Substitutions in a nanobody directed at a DUF3088 domain-containing protein

Target sequence: MSRDILYLLKHDFREGPGAAFYCPECTQITGVLALYPQLRHALDVRYVDFPRPRAEIIALIGEANQSCPVLILGDAKRGRVKGVKVETFGDRRFVAGAEEIGKCFSQVHGVGRPH

Starting nanobody, numbered sequentially along the chain: QVQLVESGGGLVQPGGSLRLSCAASGITFNNYIMGWYRQAPGKQRELVARSSSSGSTNYADSVKGRFTISRDNDKSTVYLQMNSLKPEDTAVYYCNIIYYNRRYDRVVESWGQGTQVTVSS

This is the structural model for those sequences.
């Protein structure tokens, strides 16, 4: 069984003319990884380009669930993640959004809780 | 196990049109993305267009308004309608599919063999 997969948007993406963008929610999770480097070893962290369709995410959890950040849970035998909104696509489970992902990291990996 | 066969390439004059086809076989899943890439001599392979199974599309800026990707899900086939062709569109065009491979437990890409498109007077 693979590690949990964390999808983040690549920074400095373009949408129209002007300055590049970054994803604020993705940077919240990037900050958590910087604070707790042990998470990096526990996760398969992947970066995708901004434009949809986001092919890798869609292939795993479907087109409706391609927003970033998203954490795809790799271990099907893992018990309930209490207090975290865990969504499903087929037999795969995932956690969407920085707040819920932060809660999942705290419960599963024992890092600090989002306030 | 997924195999892709491109067709429809050829020689065409500037301003002309071509329609590329890519037939996929060995698909046993519903959730995949197909697209077209191209590679001119001495250049890197670049995205031309891609389409999700629900019809969401993305195009390279250089082809917007001239090329259209479409799908026939019953035939597991994607098409690239190429209008107003320019000499700079000359390249080998590759079909691509991105899907979850359950045996390797990962997302994989498969590529066709490519079809040559040449735009010259």
């Amino acid at each position: 069984m693979s590690r949990d997969i964390l999808y983040l948007l690549k920074h400095d993406f373009r949408e129209g003319p002007g300055a590049a963008f970054y994803c604020p929610e993705c940077t919240q999770i990037t900050g958590v990884l910087a604070l707790y480097p042990q998470l990096r070893h526990a996760l398969d962290v992947r970066y995708v380009d901004f434009p949809r369709p986001r092919a890798e995410i869609i292939a795993l959890i479907g087109e409706a669930n391609q927003s970033c950040p998203v954490l795809i849970l790799g271990d099907a035998k893992r018990g309930r993640v209490k207090g975290v909104k865990v969504e499903t696509f087929g037999d795969r489970r995932f956690v969407a959004g920085a707040e819920e992902i932060g809660k999942c990291f705290s419960q599963v990996h024992g890092v600090g809780r989002p306030h | 196990q997924v195999q892709l066969v491109e067709s429809g390439g050829g020689l065409v004059q500037p301003g002309g049109s071509l329609r590329l086809s890519c037939a996929a076989s060995g698909i046993t899943f519903n959730n995949y993305i197909m697209g077209w890439y191209r590679q001119a001599p001495g250049k890197q392979r670049e995205l031309v267009a891609r389409s999700s199974s629900s019809g969401s599309t993305n195009y390279a800026d250089s082809v917007k308004g001239r090329f259209t990707i479409s799908r026939d899900n019953d035939k597991s086939t994607v098409y690239l309608q190429m209008n107003s062709l320019k000499p700079e569109d000359t390249a080998v065009y590759y079909c691509n599919i991105i899907y979850y491979n359950r045996r390797y437990d990962r997302v994989v890409e498969s590529w066709g063999q490519g079809t040559q498109v040449t735009v010259s007077s």

Every effect described here is computed from a predicted structure of the interface, and nothing is measured.

The first design combines Y100D, R102F and D105T in the nanobody's CDR3. Tyr100 rests against the target's Leu60 and Arg92, Arg102 forms a salt bridge with the target's Asp91 while lying near Arg92, and Asp105 grazes the target's Met1 and Ser2. The combination is computed to be strongly unfavorable, and the starting nanobody remains the best design so far. No reliable binding pose emerges. Losing an aromatic surface and a charge pair together is a plausible cause, though their shares cannot be separated.

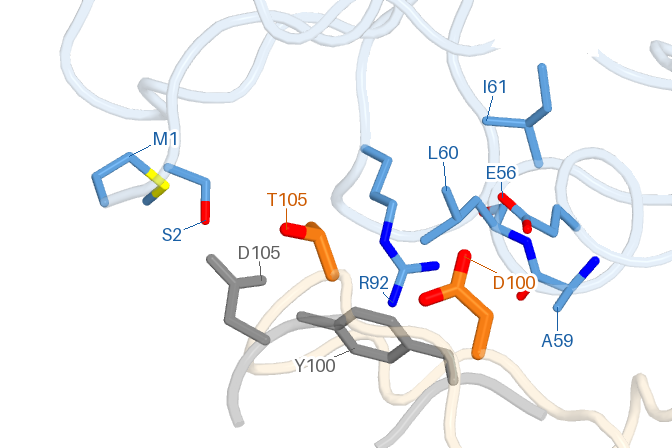
Y100D and D105T overlaid on the earlier pose near the target's Met1, Ser2, Leu60 and Arg92, with old side chains gray, new ones orange and target residues blue. Only one of the repeated predictions is pictured each time, with dashes for its possible hydrogen bonds; a bond that most other predictions lack is treated as absent in the text.

The next design makes S52T and N58D in CDR2. Ser52 lies against the target's Pro53 and hydrogen bonds to its Glu63, while Asn58 brushes target residues Pro51 to Pro53. This pair is computed to be unfavorable and is set aside. The placement of the nanobody becomes uncertain. Threonine keeps a hydroxyl, whereas aspartate trades an amide for a charge, so N58D is the larger chemical change, but either could be responsible.

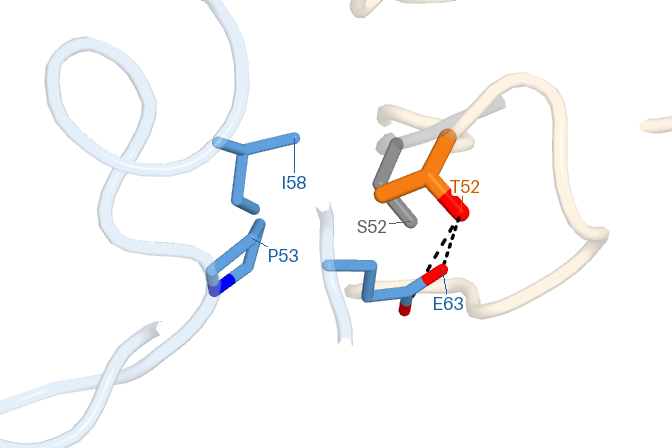
S52T beside the target's Pro53, Ile58 and Glu63.

N31M in CDR1 is paired with T57N in CDR2. Asn31 hydrogen bonds to the backbone of the target's Ile58 and packs against that residue and Phe89; Thr57 only skims the target's Arg52 and Pro53. The computed effect is strongly unfavorable. There is no dependable pose to inspect, although the longer methionine may fit poorly and cannot reproduce the amide's hydrogen bond.

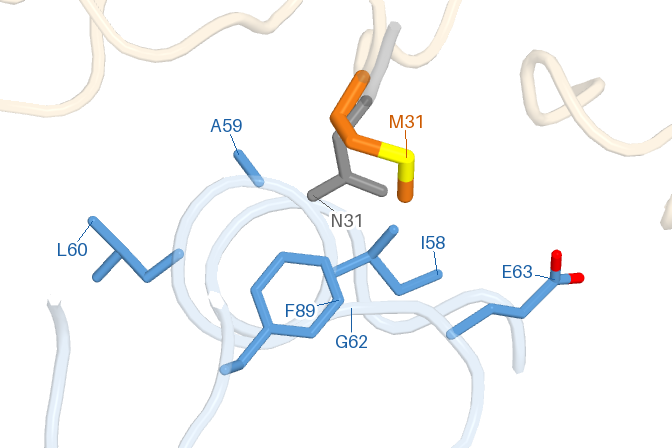
N31M near the target's Ile58, Ala59 and Phe89.

Another design carries N31Y, T57D and R102H, replacing the amide beside the target's Ile58 and Phe89, the peripheral threonine, and the partner of the target's Asp91. It is computed to be highly unfavorable, with no settled pose. Tyrosine may be too large for position 31, and histidine, short and mostly neutral, is a poor substitute for arginine in a salt bridge.

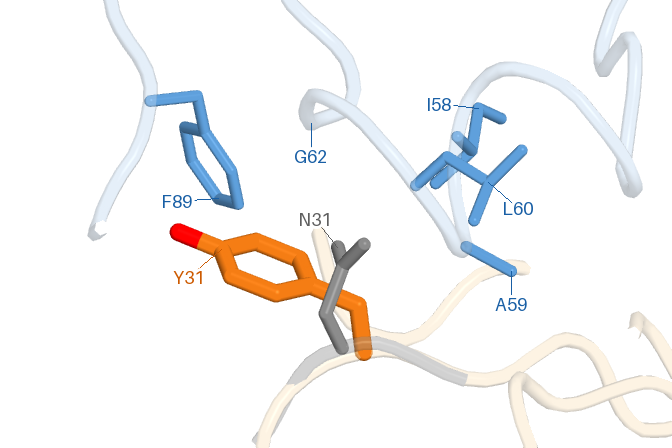
N31Y near the target's Ile58, Ala59 and Phe89.

N31W and R102K again alter the nanobody's contacts with Ile58, Phe89 and Asp91 of the target. Together they are computed to be strongly unfavorable, and the complex is not predicted with confidence. Lysine preserves the positive charge, so suspicion falls on the bulk of tryptophan, although lysine's shorter reach could also matter.

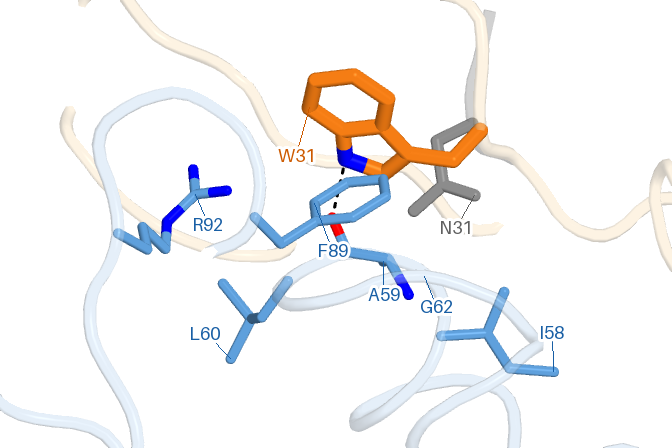
N31W near the target's Ile58, Ala59 and Phe89.

The following design joins I33Y to T57I. Ile33, in CDR1, packs against Ala55 and Ile58 on a target helix, while Thr57 lies at the edge of the contact. The result is computed to be very unfavorable. Without a trustworthy pose the reason is conjectural, but a tyrosine ring may not fit where a compact aliphatic group meets the helix.

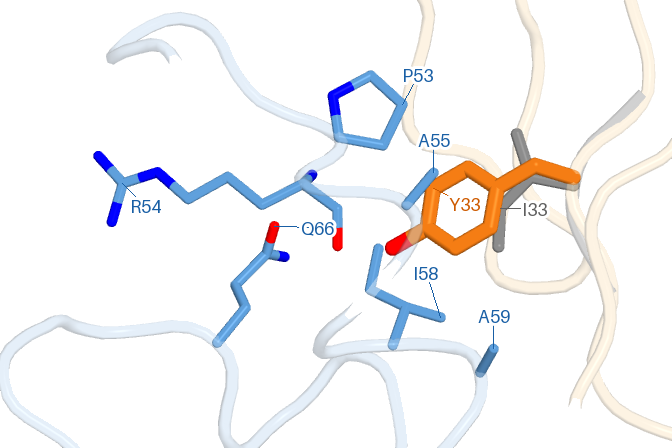
I33Y overlaid on the earlier pose near the target's Pro53, Ala55 and Ile58.

I33A and R102Q shorten the side chain facing the target's Ala55 and Ile58 and neutralize the one facing its Asp91. This design is computed to be strongly unfavorable, leaving the starting sequence as the best design so far. Again no clear pose forms. Alanine may leave a gap against the helix, and glutamine cannot make a salt bridge.

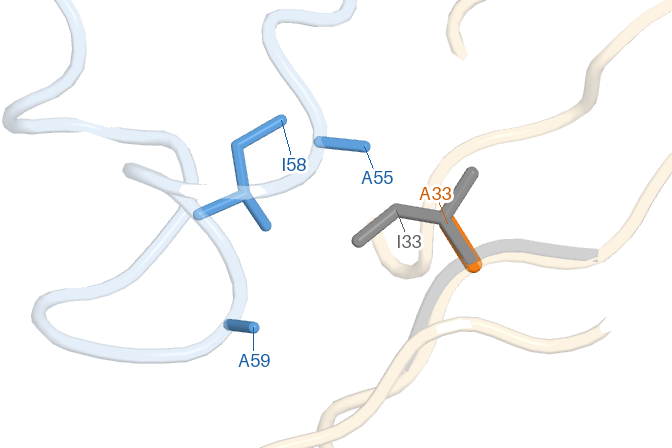
I33A overlaid on the earlier pose beside the target's Ala55, Ile58 and Ala59.

The next substitutions are I33V, S52T and E109Y. Ile33 touches the target's Ala55 and Ile58, Ser52 touches its Pro53 and Glu63, and Glu109 in CDR3 has no lasting contact. The set is computed to be favorable, and all three enter the best design so far. Val33 keeps the helix contacts. Thr52 retains its predecessor's interactions and also packs against Glu63. Tyr109 lies against the target's Glu56 and hydrogen bonds to it, and the nanobody's Arg102 is no longer close to the like charge of the target's Arg92. Offering an acidic target residue a hydrogen bond donor in place of another acid makes chemical sense, but no substitution can be credited alone. Since S52T is accommodated here, N58D becomes the likelier cause of the earlier CDR2 setback.

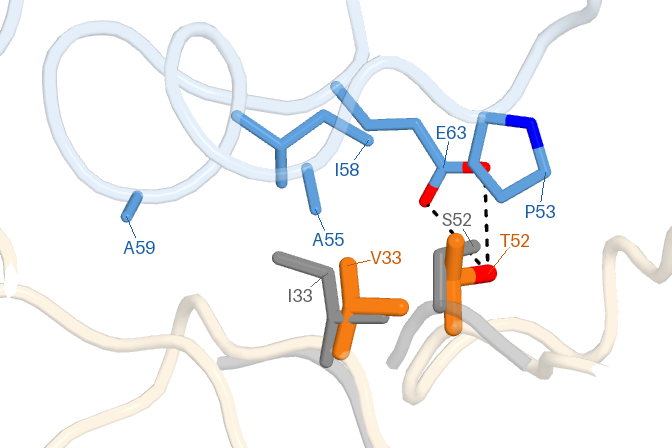
I33V and S52T with the target's Pro53, Ala55, Ile58 and Glu63.

F29S in CDR1 comes with R103E and V108E in CDR3. None of the original residues touches the target consistently. The design is computed to be favorable and becomes the best design so far. The new side chains make no steady contact either, so the contacts do not explain the gain; loop shape or the more negative overall charge might contribute.

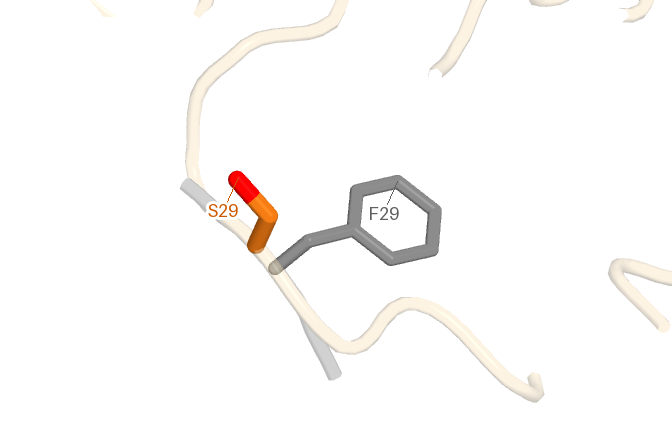
F29S, with no target residue close enough to be drawn.

N31W and V33M then enlarge two CDR1 side chains. In the best design so far, Asn31 packs against the target's Phe89, and Val33 against its Pro53 and Ala55. The pair is computed to be strongly unfavorable and yields no credible pose. Like the earlier enlargements at these positions, it suggests that there is little spare room between CDR1 and the target.

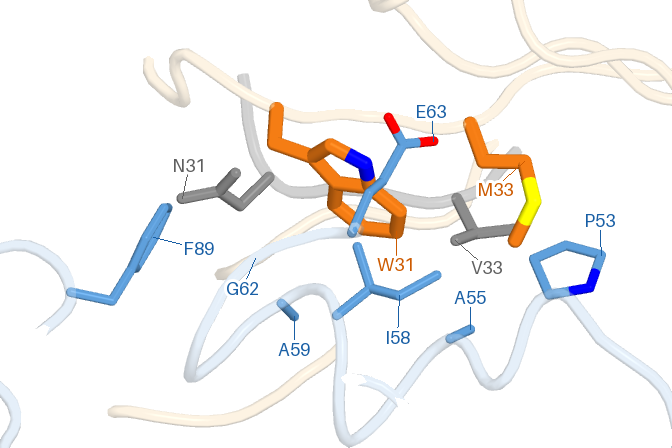
N31W and V33M near the target's Pro53, Ala55, Ile58 and Phe89.

A further design has N31D, S54R and V107G. Asn31 meets the target's Phe89, Ser54 in CDR2 hydrogen bonds to its Glu63, and Val107 in CDR3 packs against its Glu56 and Leu60. The computed outcome is highly unfavorable, and the pose is unresolved. Arginine complements Glu63 in charge but may be too long for a site served by a short hydroxyl, while glycine removes the valine's packing surface altogether.

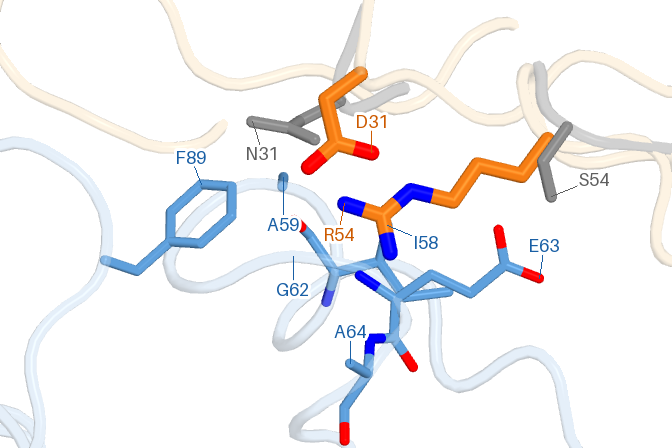
N31D and S54R overlaid on the earlier pose near the target's Ile58, Glu63 and Phe89.

N31D appears next with R50H and S54T. Asn31 and Ser54 contact the target's Phe89 and Glu63, respectively, and Arg50 in CDR2 both packs against the target's Pro53 and hydrogen bonds to its backbone. This design is computed to be unfavorable and is not kept. Asp31 still touches Phe89, His50 keeps the packing but loses the hydrogen bond, and Thr54 both bonds to and packs against Glu63. The nanobody's Arg102 also regains its salt bridge to Asp91, absent from the best design so far, and its Asp105 bonds to the target's Ser2. These contacts do not readily explain the decline, though placing a charge against Phe89 may be costly.

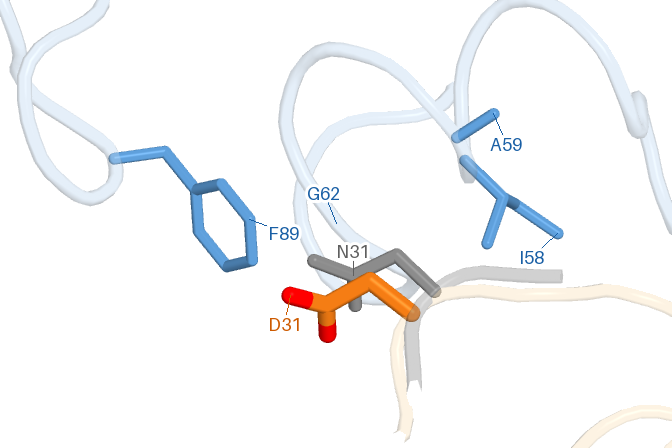
N31D beside the target's Ile58, Ala59 and Phe89.

T52S, N58D and Y109N are then combined. Thr52 engages the target's Pro53 and Glu63, Asn58 lightly touches its Arg52 and Pro53, and Tyr109 packs against and bonds to its Glu56. The effect is computed to be strongly unfavorable, with no convincing pose. The design gives up a methyl group and an aromatic ring that both met the target, and it repeats the suspect aspartate, so several causes are possible.

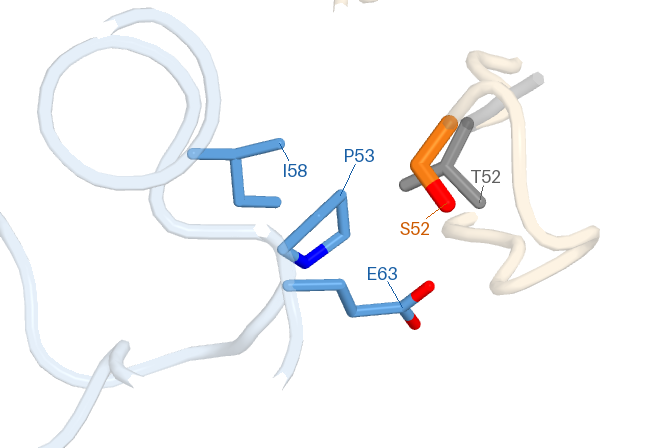
T52S beside the target's Pro53, Ile58 and Glu63.

The next design makes R50P and I98V. Arg50 has its packing and backbone hydrogen bond with the target's Pro53, and Ile98 in CDR3 rests on the target's Ala55. The pair is computed to be favorable, and both substitutions join the best design so far. Pro50 still packs against Pro53, Val98 still meets Ala55, and the nanobody's Arg102 pairs with the target's Asp91 again. Smaller nonpolar side chains may let the surfaces settle together. The Arg50 hydrogen bond appears dispensable, which makes its loss a weak explanation for the decline of the R50H design.

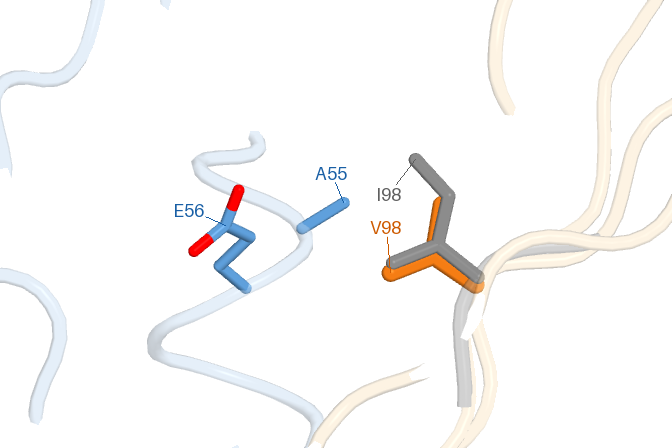
I98V next to the target's Ala55 and Glu56.

T52Y and S53K alter neighboring CDR2 positions. Thr52 packs against the target's Pro53 and Glu63 and donates a hydrogen bond to the latter, which Ser53 barely reaches. The design is computed to be strongly unfavorable and is discarded. Tyr52 extends its packing to the target's Ile58 but loses the hydrogen bond. Lys53 bonds to Glu63 through its backbone, with no salt bridge. The wider contact seems not to compensate for displacing a well-placed hydroxyl, though the lysine may share the blame.

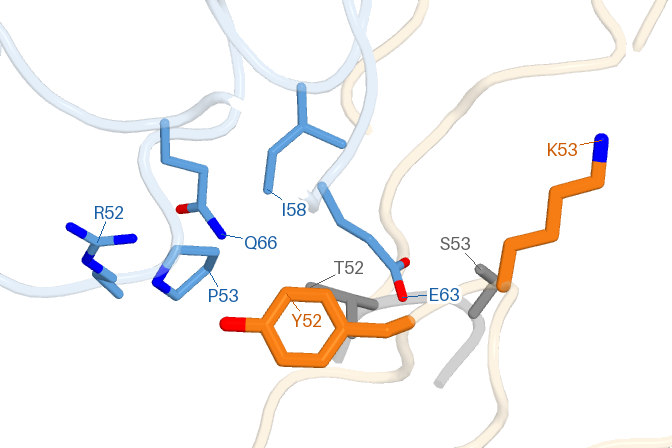
T52Y and S53K near the target's Pro53, Ile58 and Glu63.

Another design brings together S54P, T57L and D105N. Ser54 hydrogen bonds to the target's Glu63, whereas Thr57 and Asp105 just graze its Pro53 and Arg92, respectively. These substitutions are computed to be very unfavorable, and no reliable pose results. Proline has neither a hydroxyl nor a backbone NH to offer Glu63 and may distort the loop. Every design that changes Thr57 also fares badly, so that position cannot be assumed to be free.

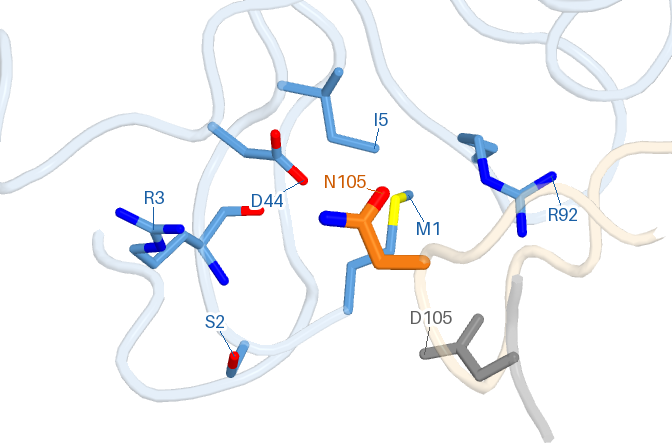
D105N overlaid on the earlier pose near the target's Met1, Ser2 and Arg92.

T52S and N58D are next joined by V98I. Thr52 contacts the target's Pro53 and Glu63, Asn58 now hydrogen bonds to the backbone of its Arg52, and Val98 packs against its Ala55. The design is computed to be strongly unfavorable, with an uncertain pose, and is not adopted. Ser52 and Ile98 both occur in the starting nanobody, which has a defined pose, so suspicion returns to Asp58. Its carboxylate cannot donate a hydrogen bond as the amide can, though N58D is never tested alone.

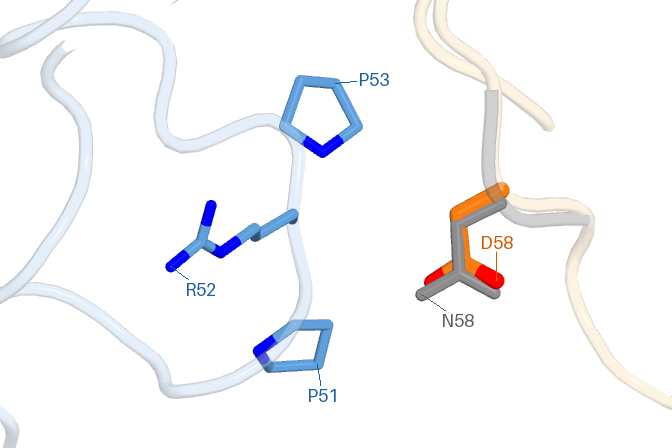
N58D overlaid on the earlier pose beside the target's Pro51, Arg52 and Pro53.

The best design overall carries F29S, I33V, R50P, S52T, I98V, R103E, V108E and E109Y. It is computed to be far more favorable than the start, and its interface is predicted with confidence.

Final sequence: QVQLVESGGGLVQPGGSLRLSCAASGITSNNYVMGWYRQAPGKQRELVAPSTSSGSTNYADSVKGRFTISRDNDKSTVYLQMNSLKPEDTAVYYCNIVYYNREYDRVEYSWGQGTQVTVSS

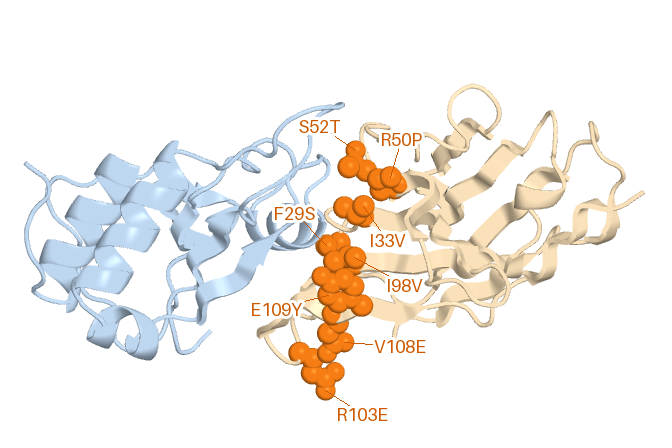
The final complex, with the target pale blue, the nanobody pale orange and side chains that differ from the start as orange spheres.

For this target, the predictions favor compact nonpolar side chains against Pro53, Ala55 and Ile58, supplied by the nanobody's Pro50, Val33 and Val98. They favor short hydroxyl donors around the target's Glu63, as in Thr52, Ser54 and Ser56, and neutral amides at nanobody positions 31 and 58, facing the target's Ala59 and Phe89 and the backbone of its Arg52, respectively. In CDR3, Tyr100 covers the target's Leu60 and hydrogen bonds to its Arg92, Val107 packs against Glu56 and Leu60, Tyr109 adds a ring and a hydroxyl at Glu56, and Arg102 supplies the positive charge for Asp91.

The predictions discourage bulky residues at nanobody positions 31, 33 and 52, alanine at 33, aspartate at 31 or 58, arginine or proline at 54, and replacing Thr57 or the CDR3 contact residues. Because every design changes several residues at once, these preferences are inferences from combinations, and whether any of the designs really binds is unknown.